# Designing a minibinder for ribosome-binding factor A

Ribosome-binding factor A from Alphaproteobacteria posed a problem of mixed chemistry. The site combined lysines and arginines with exposed hydrophobic side chains and polar backbone, so a binder had to cover greasy surface without stranding polar groups away from water. All structures and binding effects here were computed, not measured.

Target sequence: MKRNIKEPSSRQLKVGENLRKAISFLLQNHSFHNPIIDKSSILVSEVKISPDLSNASVYISTLGGLNNSQELIYALNNSFKPLKGPLTRELKLRRAPNLTFMLDDSFERQVYIDNLIENAKK

The starting binder, with 81 residues, had a leading loop and three helices: QEEEEEDSLSPELMRRYMKDMIRYLRRLLREVERAAGNPEALRAAKRKALVAAANFRNIFGDDEDALEIVRGFLRRVEAVQ

Structure prediction before any mutation:
Amino acid sequence: MKRNIKEPSSRQLKVGENLRKAISFLLQNHSFHNPIIDKSSILVSEVKISPDLSNASVYISTLGGLNNSQELIYALNNSFKPLKGPLTRELKLRRAPNLTFMLDDSFERQVYIDNLIENAKK
Amino acid sequence: QEEEEEDSLSPELMRRYMKDMIRYLRRLLREVERAAGNPEALRAAKRKALVAAANFRNIFGDDEDALEIVRGFLRRVEAVQ
């Protein structure tokens, strides 16, 4: 039961973290047979899940510009529809959350990517 | 009540993720090495490798042995000219 709090619960945070890991793995290692997705360098920055665990917002970033960002988001939302059930089953969730992919163009995520590049120069 | 650690990522699943992602990192390192001497191709290959390293850290960031693997990978990627 939701406690009517504005902050995410411990369970929301844990499920969000598990979804982030599984989606990150799939984006790199699953062949979507969609050149827009397969040619993109996609990083999952955050997964926010609703209190009842029925909806998950998946925030992604890309390297190399976002000239067709609407097209990428549309492709992702369609390509994960058939994976939603298997993903939920693999994670042993009681319900299949709806996944909605969104661009994360926040300054903090760009700084994270820049720092990763800088650390690689060590 | 049921805790997330019982209903979430099993050690077996995490081992499979690790194995497959390390294989992918090795493929990317070979791609970077093949791009040596071609500046545009090298930049693209390194960028792809950096994103893969970030995703690896996103999954295994609390595993010290895994972090050492990704650091070694990144040093090798950076070394290619």

Each mutant was built on and compared with the baseline, the best design so far. Residues belong to the binder unless labelled as the target's.

1. E4W changed a loop residue with no steady contact. In helix 2, R47E replaced a neighbor of target L63, and N58W an asparagine hydrogen-bonded to target R20 and V44. When these were applied, predicted binding went down sharply. W58 rested against target R20 and Y112 without those bonds, and N55 lost its bond to target Q28, suggesting that bulk disrupted a polar patch.

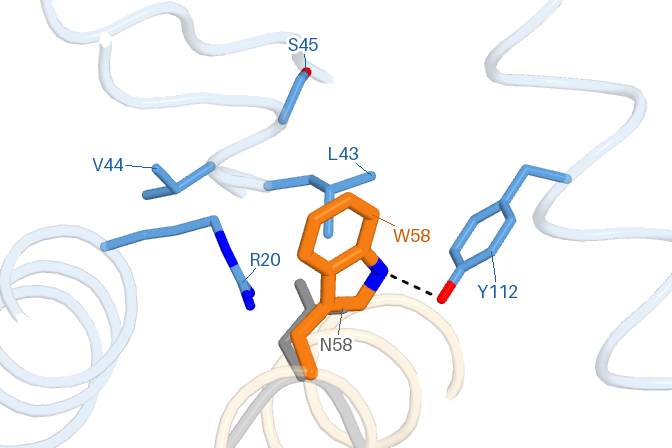
N58W near target R20, V44 and Y112, with the old side chain gray, the new one orange and target residues blue. Throughout, dashed lines are the polar contacts of just the one model drawn; the text goes by what most predictions agree on, which may be fewer bonds.

2. D7G changed a loop residue without a steady partner. L50I and V51A altered helix 2 beside target I117, S41 and L63, and E78L altered helix 3 beside target A120 and K121. Here, modelled binding got better, making this the baseline. G7's backbone hydrogen-bonded to target N18 and L91, while I50 added target L63. Glycine's flexibility may have let the loop settle.

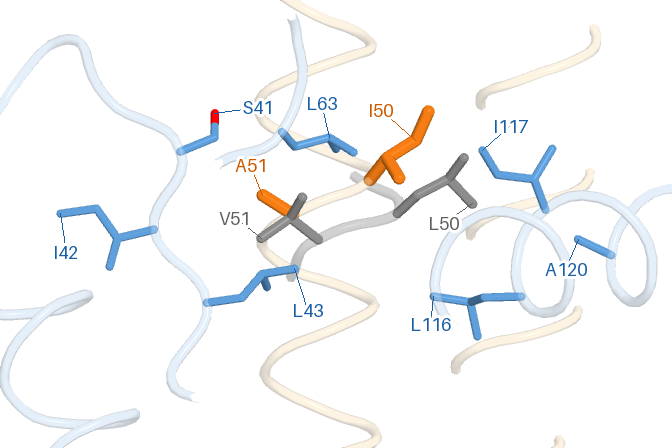
V51A and L50I near target S41, L63 and I117.

3. L13V altered a helix 1 contact with target E90, R47N one with target L63, and A54G a helix 2 residue grazing target L43, Y112 and L116. These were expected to leave affinity about the same, so the baseline stayed. V13 and N47 kept their partners, apparently tolerating shorter side chains.

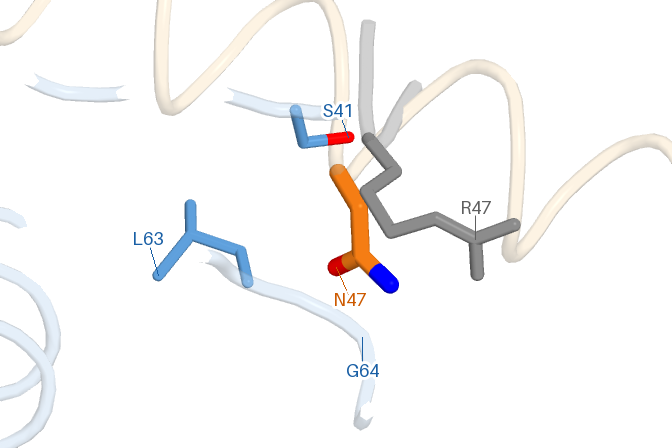
R47N near target S41, L63 and G64.

4. E3A and E4A changed largely unengaged loop residues, L9F a loop leucine against target N18, K21 and L91, and L13F the neighbor of target E90. As a result, computed affinity decreased greatly. F9 reached target A22 and E90 while Y17 lost both, so the added rings may have displaced helix 1.

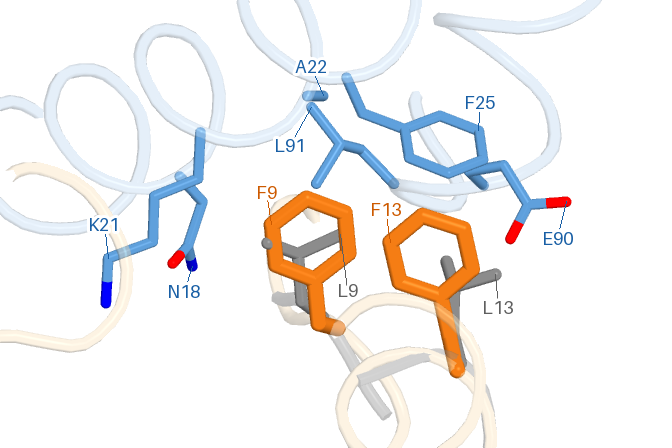
L9F and L13F near target N18, A22 and E90.

5. L9A shortened that same leucine, R75Q replaced a helix 3 arginine bonded to target K122's backbone, and L78A trimmed a contact with target K121. The predicted effect was severely detrimental. No reliable binding arrangement emerged, leaving no contacts to explain the loss.

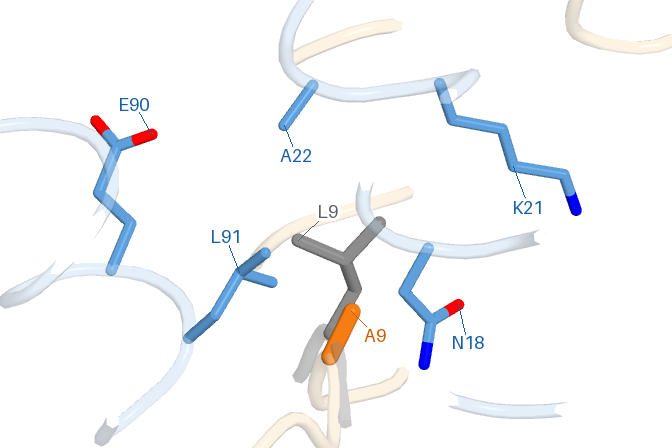
L9A near target N18, K21 and L91.

6. E3K, E4L and S8R changed loop residues with at most faint contacts, while L9A removed the leucine beside target N18, K21 and L91. By prediction, these probably impaired binding greatly. The binder could not be placed confidently. L9A, shared with the previous mutant, was a plausible but unproven cause.

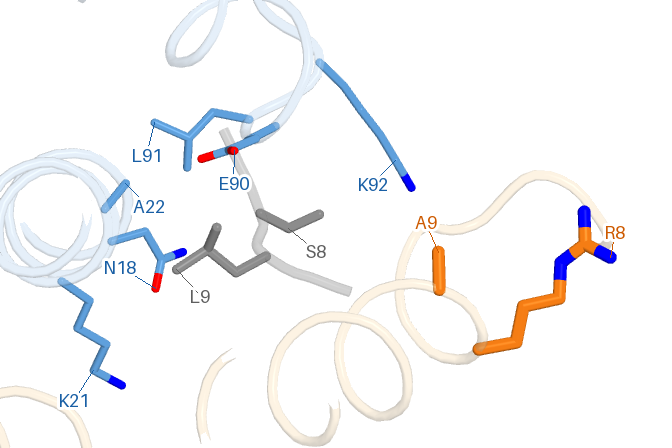
L9A and S8R near target N18, L91 and K92, overlaid on the baseline's pose.

7. E6R replaced a loop glutamate salt-bridged to target R11. S8T and A52E changed light contacts around target N18 and Q28, respectively, and R75Y the partner of target K122. With these applied, predicted binding went far down. The complex was uncertain, though repulsion between R6 and target R11 was chemically plausible.

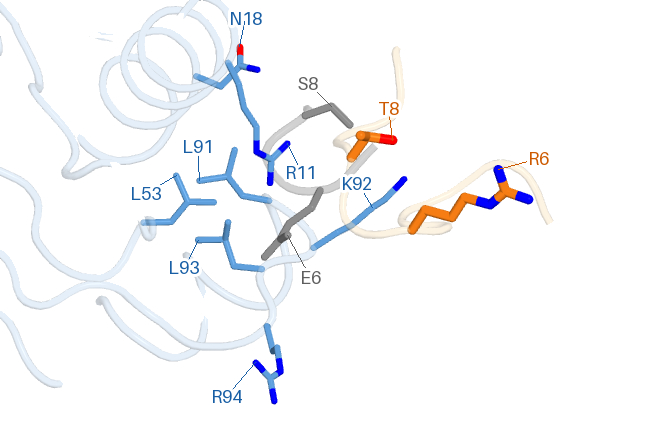
E6R and S8T near target R11, N18 and R94, overlaid on the baseline's pose.

8. E6D shortened the partner of target R11, R57N changed a helix 2 contact with target Y112 and L116, and N58Q lengthened the residue bonded to target R20, V44 and Y112. This time, modelled binding stayed roughly where it was, and the baseline remained. D6 kept the salt bridge and Q58 the bonds to target R20 and V44, suggesting that similar chemistry sufficed.

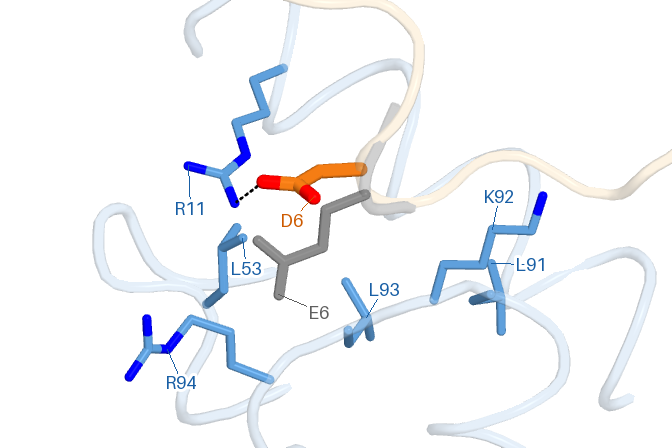
E6D near target R11, L93 and R94.

9. E5K reversed a loop charge paired with target K14, and A54L enlarged the alanine near target L43. N55Q changed an amide bonded to target Q28 and I42, and R75K the partner of target K122. These were expected to lower affinity substantially. K5 lost the salt bridge, K75 disengaged, and L54 reached target I113. Lost charge pairing or a shifted helix 2 could have been responsible.

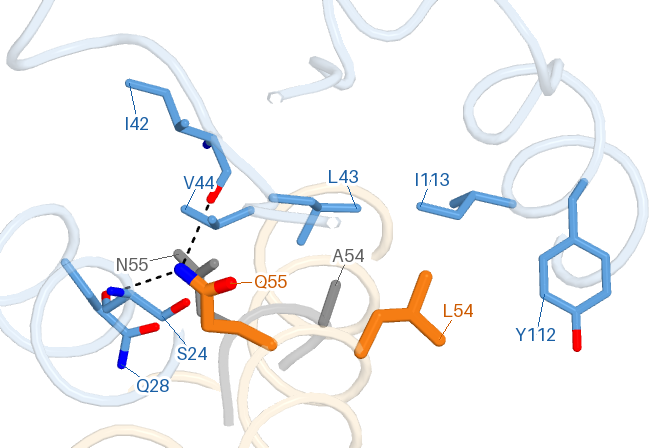
N55Q and A54L near target S24, I42 and I113.

10. E6D and L9V shortened loop contacts around target R11 and N18, while R47N and R57M replaced arginines against target L63 and Y112, respectively. Predicted affinity decreased steeply as a result. D6 lost the salt bridge, V9 held only target N18, and M57 made little contact. E6D and R47N had been tolerated earlier, casting suspicion on L9V, R57M or the combination.

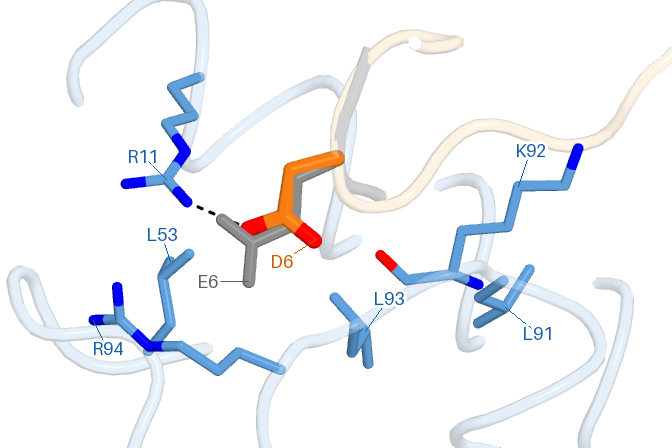
E6D near target R11, K92 and L93.

11. E6K and L9M changed the same loop contacts, A54E the alanine near target L43, and L74R a helix 3 leucine against target L116 and A120. The computed effect was strongly detrimental. No dependable pose emerged, but a reversed charge and new charges beside hydrophobic surface were possible causes.

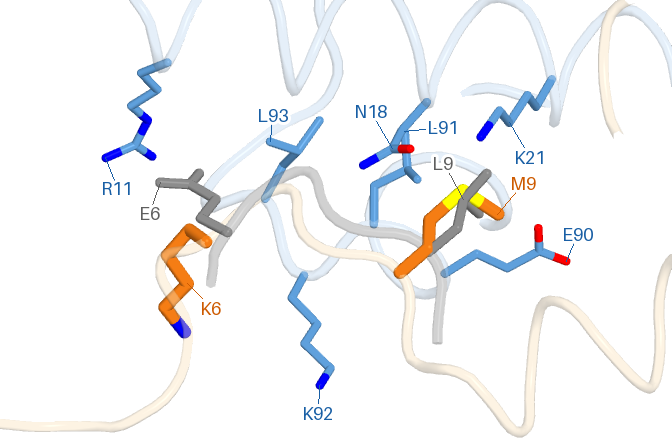
E6K and L9M near target R11, N18 and L91.

12. G7D restored aspartate where the backbone bonded to target N18 and L91, I50L restored leucine beside target L63 and I117, and L78R changed the neighbor of target K121. In the model, these probably impaired binding severely. D7 and R78 only brushed the target, and E6 lost its salt bridge, consistent with glycine helping to position the loop.

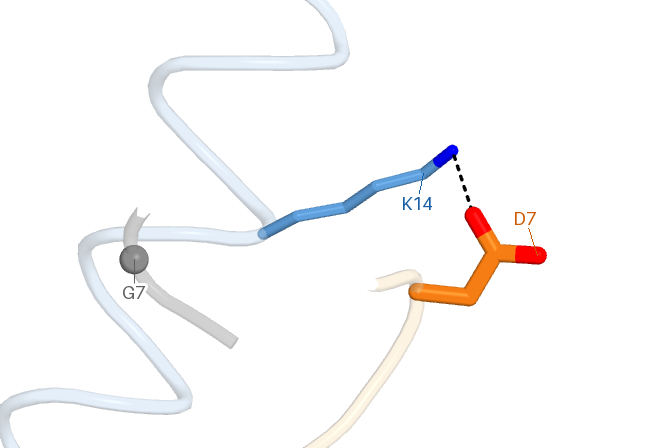
G7D near target K14, with the baseline overlaid on the mutant's pose.

13. E4M changed a residue grazing target K92, L9F the leucine against target N18, K21 and L91, R47F the neighbor of target L63, and L74M that of target L116 and A120. Once these were applied, predicted binding went down. F9 added target A22, F47 target G64, and M74 target I117, so the contacts offered no clear explanation.

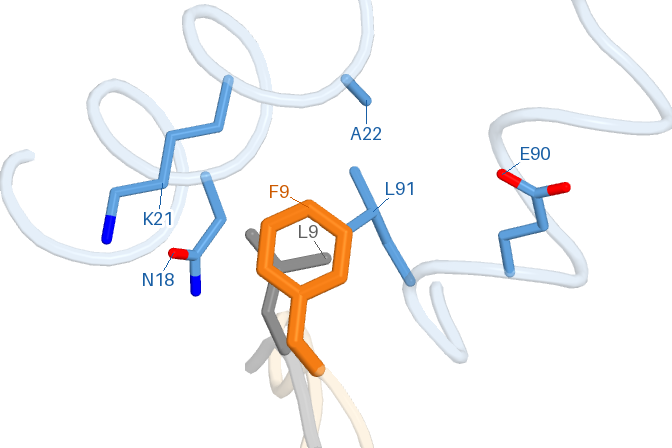
L9F near target K21, A22 and L91.

14. In helix 2, R47F replaced the arginine against target L63, A54G the alanine skimming target L43, and F56Y a ring without steady contact. For this trio, modelled binding got better, and it became the baseline. F47 covered target L63 and G64, while Y56 lay against target Q28 and hydrogen-bonded to target N29. The new hydroxyl plausibly helped, although no mutant isolated it.

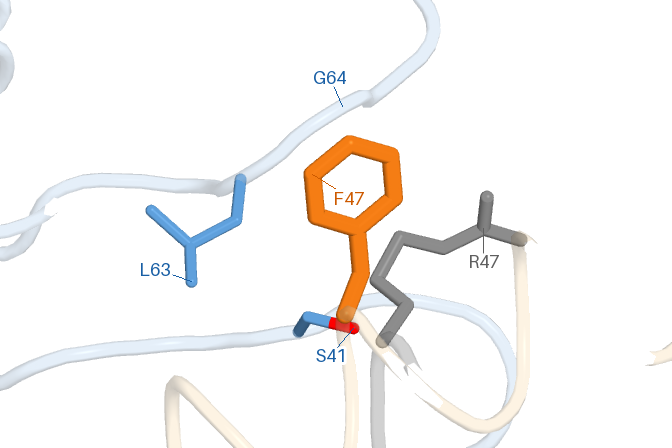
R47F near target S41, L63 and G64.

15. E6Q neutralized the partner of target R11, and G7Y enlarged the glycine bonded to target N18 and L91. A51G trimmed a contact with target S41 and L63, and G54E added charge near target L43. These were expected to lower affinity markedly. Y7 kept the backbone bonds, but Q6 lost the salt bridge and F47 left target L63, suggesting weaker anchoring in both regions.

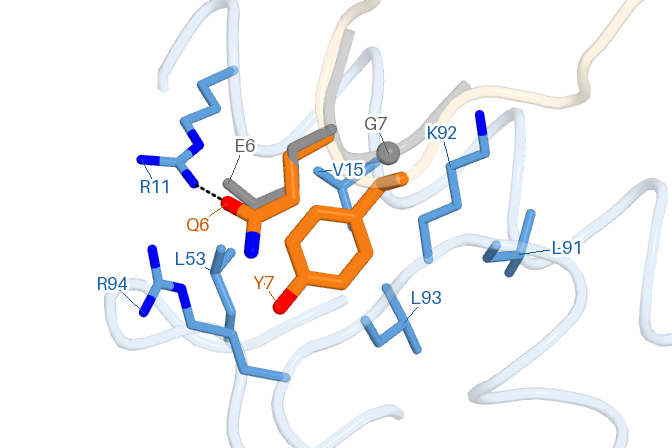
G7Y and E6Q near target R11, V15 and L91.

16. L9F changed the leucine beside target N18 and L91, D20N a helix 1 contact with target F25 and N29, and L74F and L78F the neighbors of target A120 and I117, respectively. As a result, computed affinity decreased. N20 kept its contacts, F78 shifted to target A120, and A51 and A52 lost some packing. The larger rings may have nudged the binder aside.

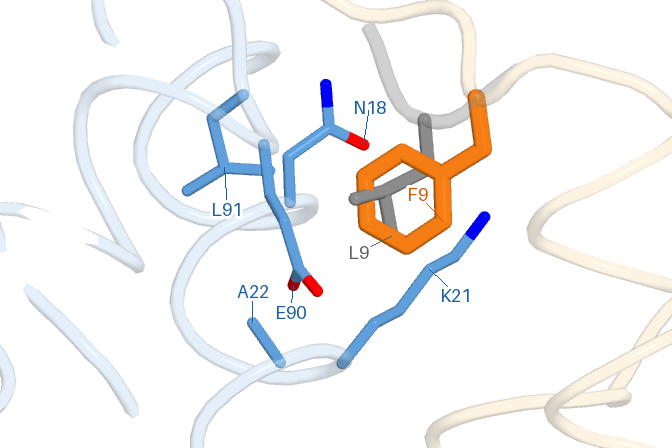
L9F near target N18, K21 and L91.

17. E6K reversed the charge facing target R11, S8I changed a serine grazing target N18 and E90, and F47Y the ring on target L63 and G64. The predicted effect was heavily detrimental. Y47 kept its partners, but the salt bridge and G7's bonds vanished while I8 reached target F25, suggesting a displaced loop.

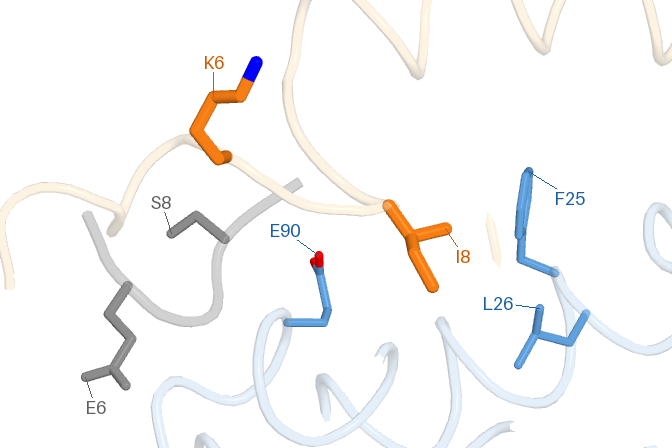
E6K and S8I near target F25 and E90, with the baseline overlaid on the mutant's pose.

The best design was mutant 14, carrying D7G, R47F, L50I, V51A, A54G, F56Y and E78L. It was predicted to bind far better than the start, with a confidently modelled interface.

Final sequence: QEEEEEGSLSPELMRRYMKDMIRYLRRLLREVERAAGNPEALRAAKFKAIAAAGNYRNIFGDDEDALEIVRGFLRRVLAVQ

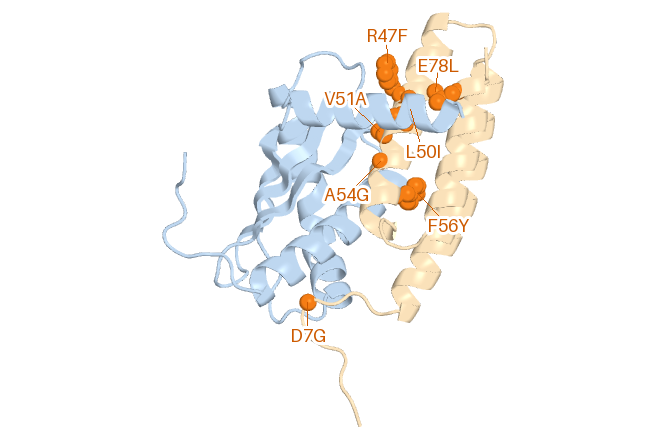
The final complex, with the target pale blue, the binder pale orange and side chains that differ from the start as orange spheres.

Because mutations always came in groups, preferences at single positions remain inferences. In the loop, the predictions favored an acid at position 6 facing target R11, glycine at 7 with its backbone bonded to target N18 and L91, and leucine at 9. In helix 1, Y17 and D20 covered target F25.

Along helix 2, the favored design placed hydrophobic F47, I50 and A51 around target L63 and kept position 54 small. Amides at 55 and 58 bonded to the target's strand backbone, Y56 reached target N29, and I59 lay against target K21, S24 and F25. In helix 3, leucines at 74 and 78 met target A120 and I117.

The predictions disfavored every combination that removed the acid at 6, replaced L9, or put leucine or glutamate at 54, as well as the one with tryptophan at 58. Overall, they favored preserving the loop's charge pairing and the backbone hydrogen bonds over adding bulk merely to touch more of the target.